# Reading an antibody interface on a DUF2442 protein

The starting design is an antibody Fv set against a DUF2442 domain-containing protein from Caldilineaceae.

Target sequence: MLLHVTSVEVLDDFRLYVHFNNGEAGIADLMPELYGEVFEPLRNPDLFRKVYLTSRTIEWPNGADFAPEYLLSLVQNQEQVKA

Starting heavy (HC) and light (LC) variable domains: VH: QVQLQQPGAELVKPGASVKLSCKASGYDFANHYMNWVKQRPGQGLEWIGNIYPGADIINYNERFKSKATLTVDTSSSTAYMQLSSLTSDDSAVYYCARLGATRKSNGYWGQGTLVTVSA VL: EIVMTQAAPSVPVTPGESVSISCRSSKSLLVSRIDDLLYWFLQRPGQSPQLLIYRASNRASGVPDRFSGSGSGTAFTLRISRVEAEDVGVYYCLQDLDPPYTFGAGTKLELK

Predicted starting complex, target first:
């Protein structure tokens, strides 16, 4: 099955609520990811909130994106922390 | 098609200043860092600094902070670097570049401008 | 400032052989659990640098699959299998974890 993101909602503190085509959903904490030339600019909340859905994943206006599989791993880590 | 266009050469005198241009096309200029890199003949690459045009954020390598000034003109999608108080040590090729990459976007380099400082 | 070290200034190779080029950083480049902010560039004679590998192991679009990147943390390797004449040039590693961004001194690939 080709994993893809089906929806994204911006939360506070550089977090997203994401859904996947495999029925999984949850919080992806992106604060630890915001380094380097491409991702560091997302520390500006005005740019961070401009995330949008593509055919497979999410993307920002500066071209930053994540593999759907990586986003799922972040969601799964967050659920373990809450449980 | 991303392009970074730089003039091929500049001949300048010691003590003068030069303003190098980098005209960008094929991408959203305001939302990407533009980097400047120095390469002396037969030598390696040195990062000078970068500028984020949309938020006017500028980062300098401390070694170049008194030598280089980075600016942009967002209406023409052009980045500029001014080099001041030129000496023979400033004779080099200067590149503009986007260094970061994603799955959808490569890094891109201009062809470089050869600056020759000659009395 | 993060120091990038490419210990070999040059590597001779016979066409068709495989070679590896090493790069070490003075600080871990690993962000979160899977992203190392390490890049490999090739500069062919008379040309601008060209991106080969981004984030340690991801091949840039249009780069032949005989180029691969590996490593994590502070030690990284670029491997070139079945070297061709067009692969001649200087290979640089780069980190973009913390400004100032820094390059290794370069490793020149030379045909024997």
């Amino acid at each position: 099955m080709l994993l893809h993101v089906t929806s994204v909602e911006v939360l506070d503190d550089f977090r997203l609520y994401v859904h996947f085509n495999n029925g999984e959903a949850g919080i992806a904490d992106l604060m630890p990811e915001l380094y380097g030339e491409v991702f560091e600019p997302l520390r500006n909340p005005d740019l961070f909130r401009k995330v949008y859905l593509t055919s497979r994943t999410i993307e920002w206006p500066n071209g930053a994106d994540f593999a759907p599989e990586y986003l799922l791993s972040l969601v799964q880590n967050q659920e373990q922390v809450k449980a | 098609q991303v392009q970074l266009q730089q003039p091929g050469a500049e001949l300048v005198k010691p003590g003068a200043s030069v303003k190098l241009s980098c005209k960008a096309s094929g991408y959203d200029f305001a939302n990407h860092y533009m980097n400047w890199v120095k390469q002396r003949p037969g030598q390696g690459l040195e990062w000078i600094g970068n500028i984020y045009p949309g938020a006017d954020i500028i980062n300098y390598n401390e070694r170049f902070k008194s030598k280089a000034t980075l600016t942009v003109d967002t209406s023409s999608s052009t980045a500029y670097m001014q080099l001041s108080s030129l000496t023979s040590d400033d004779s080099a090729v200067y590149y503009c570049a986007r260094l970061g990459a994603t799955r959808k976007s490569n890094g891109y380099w201009g062809q470089g401008t050869l600056v020759t400082v000659s009395a | 400032e993060i120091v990038m070290t490419q210990a070999a200034p040059s590597v001779p190779v016979t066409p068709g052989e495989s070679v590896s080029i090493s790069c070490r950083s003075s600080k871990s480049l690993l962000v979160s659990r899977i992203d190392d902010l390490l890049y490999w560039f090739l500069q062919r004679p008379g040309q601008s640098p060209q991106l080969l590998i981004y984030r340690a192991s991801n091949r840039a679009s249009g780069v032949p699959d005989r180029f691969s990147g590996s490593g994590s943390g502070t030690a990284f390797t670029l491997r070139i299998s079945r070297v061709e004449a067009e692969d001649v040039g200087v290979y640089y590693c780069l980190q973009d974890l913390d400004p100032p961004y820094t390059f290794g001194a370069g490793t020149k690939l030379e045909l024997k």

Numbering runs sequentially along each chain, not by an antibody scheme. Binder residues carry HC or LC; unprefixed residues are the target's. All structures and binding effects here are predicted, not measured.

Both chains converge on E37, in a target loop. HC residues also reach P41, N62, E59 and D65, while LC residues lie against E33, Y35 and Y70. Each step mutates the parent sequence, meaning the best design so far, and is compared with it.

## Around P41, Y35 and E37

Step 1. HC Y52 rests on P41, and HC T102 on V38. Would HC Y52D with HC T102Y loosen the binder's hold?

Prediction: Yes, severely. No reliable pose emerges. Aspartate may cover proline poorly, or tyrosine may crowd V38.

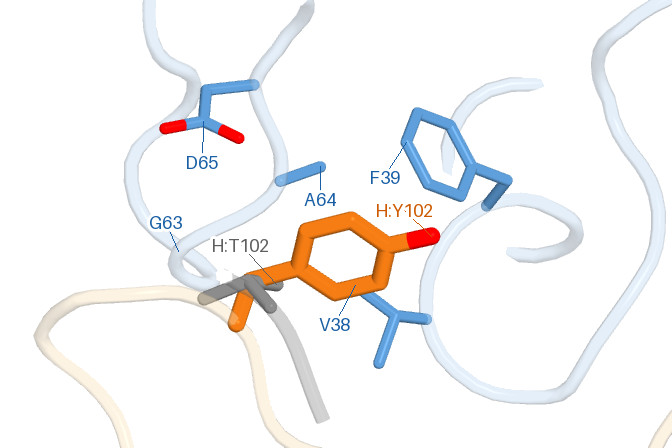
HC T102Y near V38, G63 and D65, with the old side chain gray, the new one orange and target residues blue. Each close-up shows one of several predicted models, with close polar atoms joined by dashes; the text follows the consensus of the predictions, so the two can differ.

Step 2. HC N31 touches P61 and N62, and HC Y52 covers P41. Do HC N31S and HC Y52I make a better binder?

Prediction: No, a far worse one. Its placement is uncertain. Both steps so far remove the ring over P41, which may therefore matter.

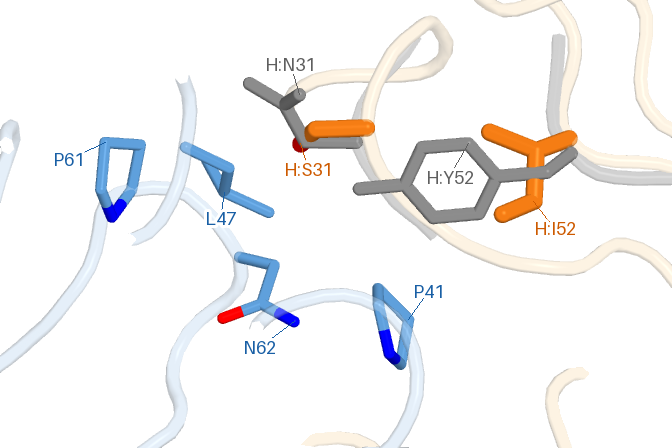
HC N31S and HC Y52I laid onto the parent's pose, near P41, P61 and N62.

Step 3. LC V31 contacts E33 and Y35, while LC D35 sits near the like-charged E33. Are LC V31G and LC D35P bad news for binding?

Prediction: Yes, binding suffers. Neither new residue keeps steady contact, and LC S32 loses its hydrogen bond to Y70. Lost packing or a reshaped loop may outweigh any relief from repulsion.

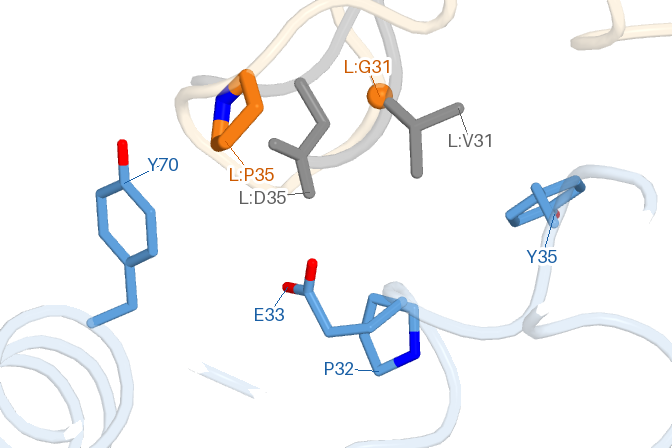
LC V31G and LC D35P beside E33, Y35 and Y70.

Step 4. HC A101 grazes V38, and LC Y101 lies against E37. Would HC A101G with LC Y101F weaken the grip?

Prediction: Yes, greatly. The complex has no dependable pose. Glycine may loosen the HC loop, or E37 may prefer a hydroxyl nearby.

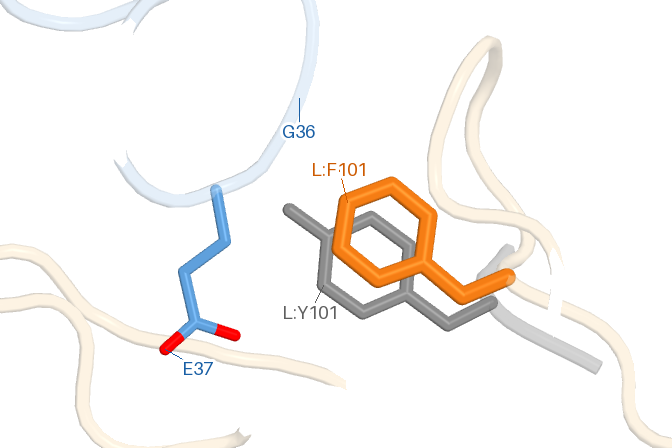
LC Y101F next to G36 and E37.

## The rim and the acidic center

Step 5. HC I57 has no steady contact, and LC S32 hydrogen-bonds to E33 and Y70. Do HC I57W and LC S32P improve the binder?

Prediction: Yes, by a large margin, and this becomes the parent sequence. HC W57 lies against R43 and N44, and HC Y52 gains a hydrogen bond to N44. LC P32 only brushes Y70, and HC N31 leaves P61 and N62. The broad indole plausibly supplies the gain, though neither mutation is tested alone.

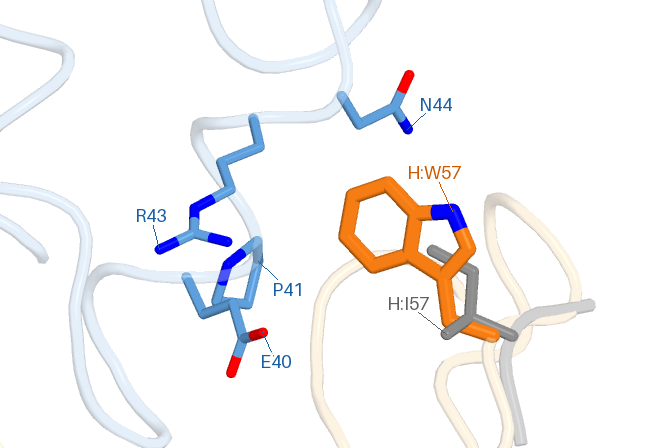
HC I57W near P41, R43 and N44, with the old binder laid onto the new pose.

Step 6. HC Y33 spans E37, E40 and P41, and LC L37 touches Y35. Do HC Y33R and LC L37T hurt binding?

Prediction: Yes, badly. Arginine forms salt bridges with E37 and E40, but the backbones of HC L99 and HC G100 release E37, and LC T37 loses Y35. The new charge pairs apparently cannot repay those losses.

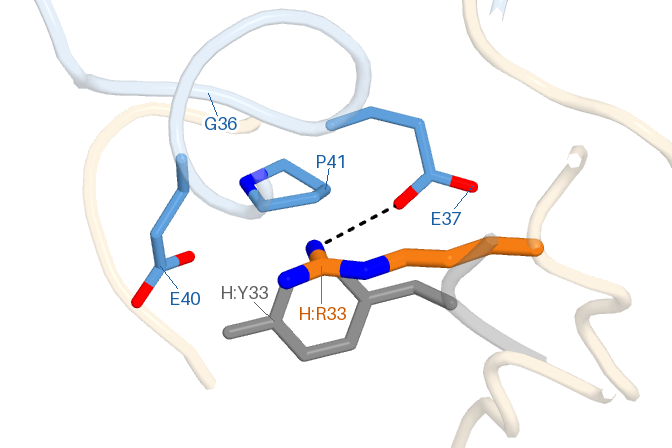
HC Y33R among E37, E40 and P41.

Step 7. HC Y52 engages P41 and N44, while LC D96 touches G36 and bonds to the E37 backbone. Would HC Y52R with LC D96G compromise the hold?

Prediction: Yes, heavily. No trustworthy pose remains. Arginine may fit P41 poorly, and glycine has no side chain to bond with.

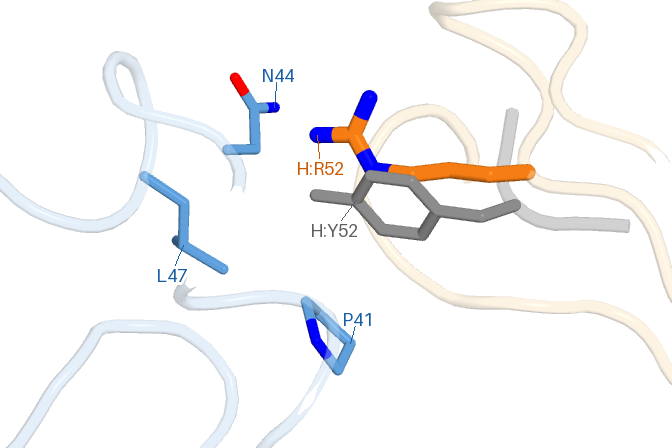
HC Y52R laid onto the parent's pose, near P41, N44 and L47.

Step 8. HC Y33 meets E37, E40 and P41, and LC R55 skims F39. Do HC Y33W and LC R55N yield a better binder?

Prediction: No, a much worse one. The pose is unresolved. Tryptophan may be too bulky for this central site.

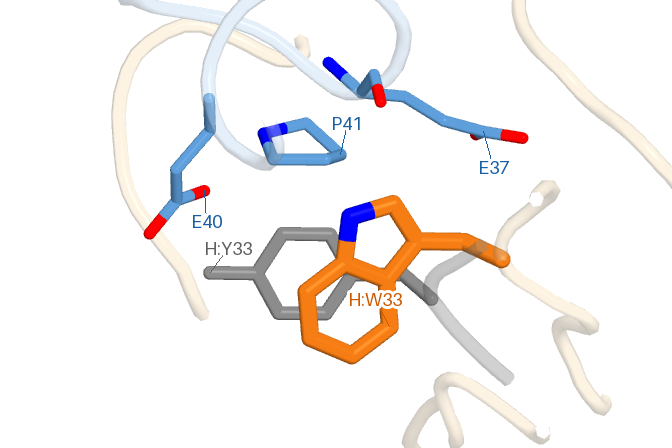
HC Y33W beside E37, E40 and P41.

Step 9. The HC L99 backbone bonds to E37, and LC I34 contacts E33 and F39. Do HC L99P and LC I34L spell trouble?

Prediction: Yes, binding falls sharply. No convincing pose appears. Proline lacks the backbone NH that E37 probably accepts a bond from, though the leucine could also contribute.

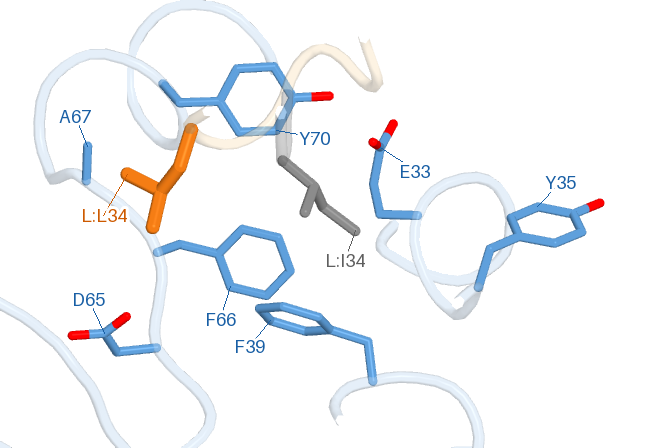
LC I34L near E33, F39 and Y70.

Step 10. LC D96 holds G36 and the E37 backbone, while LC Y101 lightly touches G36, E37 and E40. Would LC D96E with LC Y101P loosen the hold?

Prediction: Yes, drastically. The binder cannot be placed reliably. Glutamate may overreach, or proline may distort the loop.

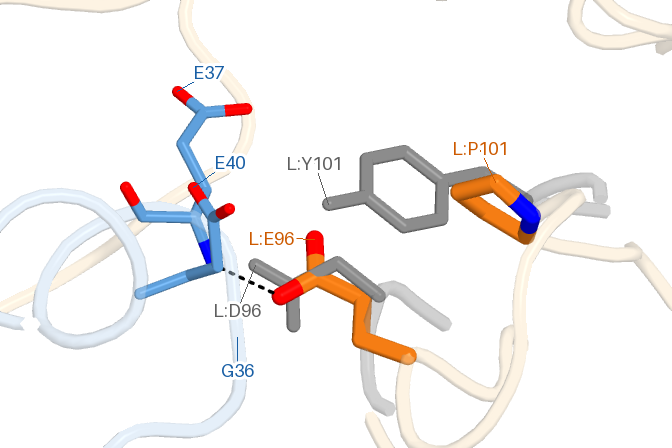
LC D96E and LC Y101P around G36, E37 and E40.

## The F39 patch and the HC contacts

Step 11. LC P32 just reaches Y70, and LC R55 just reaches F39. Do LC P32R and LC R55F make a better binder?

Prediction: Yes, they do, and both enter the parent sequence. LC R32 bonds to the backbones of E33 and Y35 and lies along E33, F39, F66 and Y70. LC F55 settles against F39. Arginine's long chain and polar tip seem suited to this mixed surface, as does ring-on-ring packing; either could drive the gain.

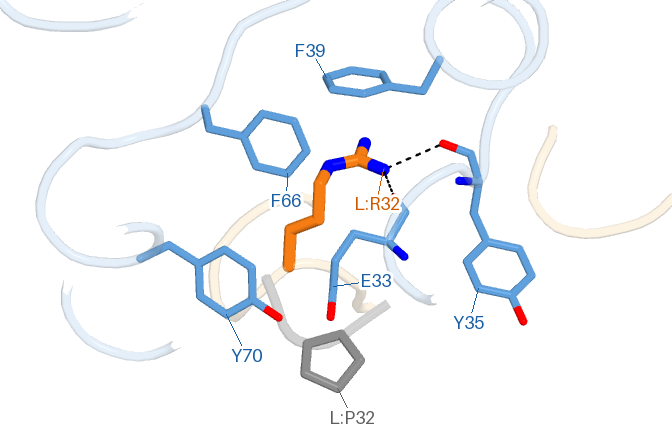
LC P32R among E33, Y35, F39, F66 and Y70.

Step 12. HC Y33 rests on E37 and P41, and HC R103 forms a salt bridge with D65. Are HC Y33W and HC R103Y bad for binding?

Prediction: Yes, very. As with the earlier HC Y33W, no credible pose results. Crowding is again plausible, and tyrosine cannot replace the charge pair.

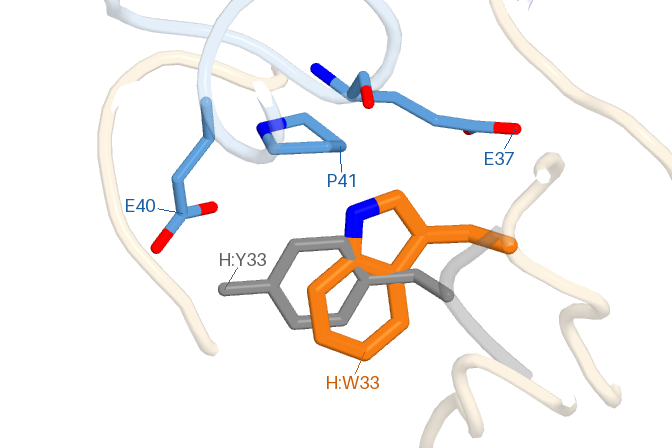
HC Y33W against E37, E40 and P41.

Step 13. HC T102 touches V38 and bonds to the G63 backbone, and LC L97 contacts Y35. Would HC T102I with LC L97F weaken the grip?

Prediction: Yes, substantially. Both keep their packing partners, but the G63 bond disappears and HC Y52 loses N44. Threonine's hydroxyl may matter, or the larger LC residue may shift the fit.

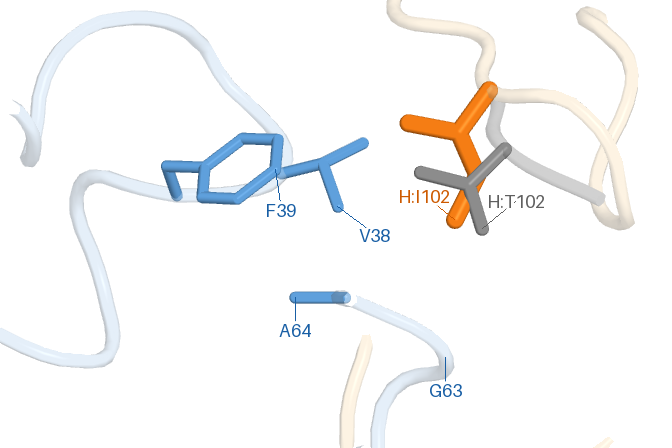
HC T102I near V38, G63 and A64.

Step 14. HC N31 now leans on L47, and LC F55 on F39. Do HC N31G and LC F55W improve the binder?

Prediction: No, they make it worse. Glycine only grazes L47, while tryptophan adds no partner beyond F39. HC K104 gains a salt bridge with E59, but HC S105 loses its bond to N62. Thinner packing may explain the decline.

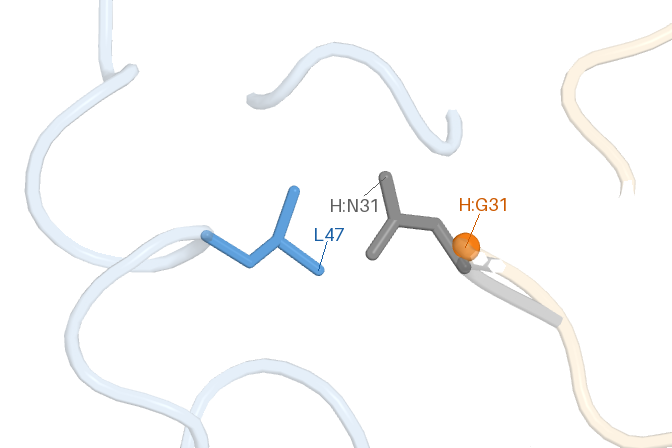
HC N31G beside L47.

Step 15. HC Y33 covers E37 and P41, and HC G54 lies just within reach of N44. Do HC Y33S and HC G54D harm binding?

Prediction: Yes, considerably. Serine scarcely reaches E37 or P41, aspartate adds no firm contact, and LC D96 ends up near the like-charged E37. Losing the ring probably leaves a gap.

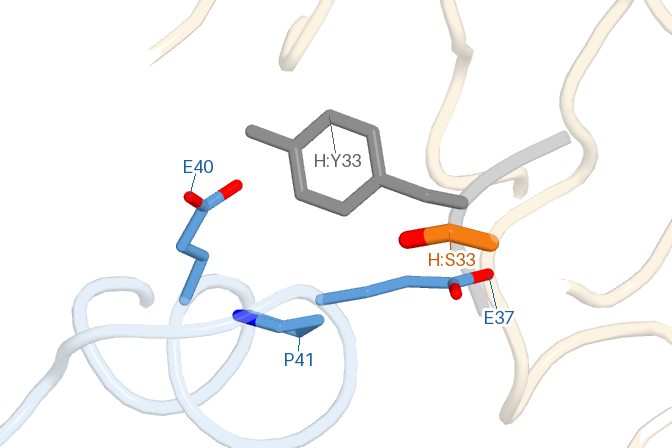
HC Y33S near E37, E40 and P41.

## What the target asks of a binder

The best design comes from step 11. It carries HC I57W, LC S32R and LC R55F, and is predicted to bind far better than the start, with a confidently modelled interface.

Final sequence: VH: QVQLQQPGAELVKPGASVKLSCKASGYDFANHYMNWVKQRPGQGLEWIGNIYPGADWINYNERFKSKATLTVDTSSSTAYMQLSSLTSDDSAVYYCARLGATRKSNGYWGQGTLVTVSA VL: EIVMTQAAPSVPVTPGESVSISCRSSKSLLVRRIDDLLYWFLQRPGQSPQLLIYFASNRASGVPDRFSGSGSGTAFTLRISRVEAEDVGVYYCLQDLDPPYTFGAGTKLELK

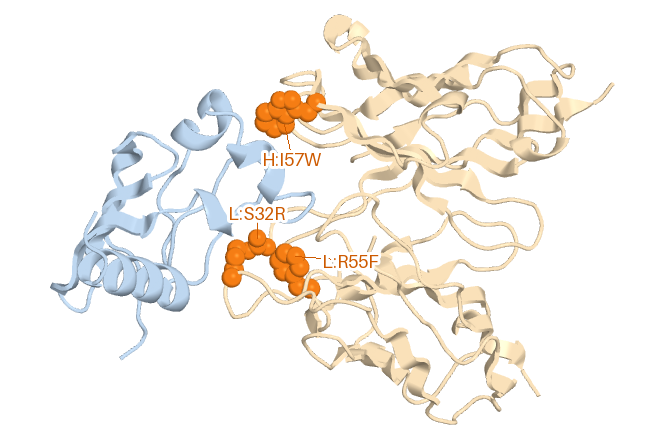
The final complex, target pale blue and binder pale orange, with side chains that differ from the start as orange spheres.

Because mutations come in pairs, single-position lessons are inferences. The predictions favor an intact cradle for E37: backbone bonds from HC L99 and HC G100, polar side chains at HC N35 and LC D96, and the ring of LC Y101. They favor tyrosines at HC 33 and HC 52 over P41, aliphatic side chains at LC 31, LC 37 and LC 97 against Y35, threonine at HC 102 beside G63, and arginine at HC 103 facing D65.

At the rim, they favor tryptophan at HC 57 for R43 and N44, phenylalanine at LC 55 for F39, and arginine at LC 32 between the E33–Y35 backbone and nearby rings. They disfavor resizing the central tyrosines, placing proline or glycine at the contacts around E37, and trading backbone hydrogen bonds for salt bridges.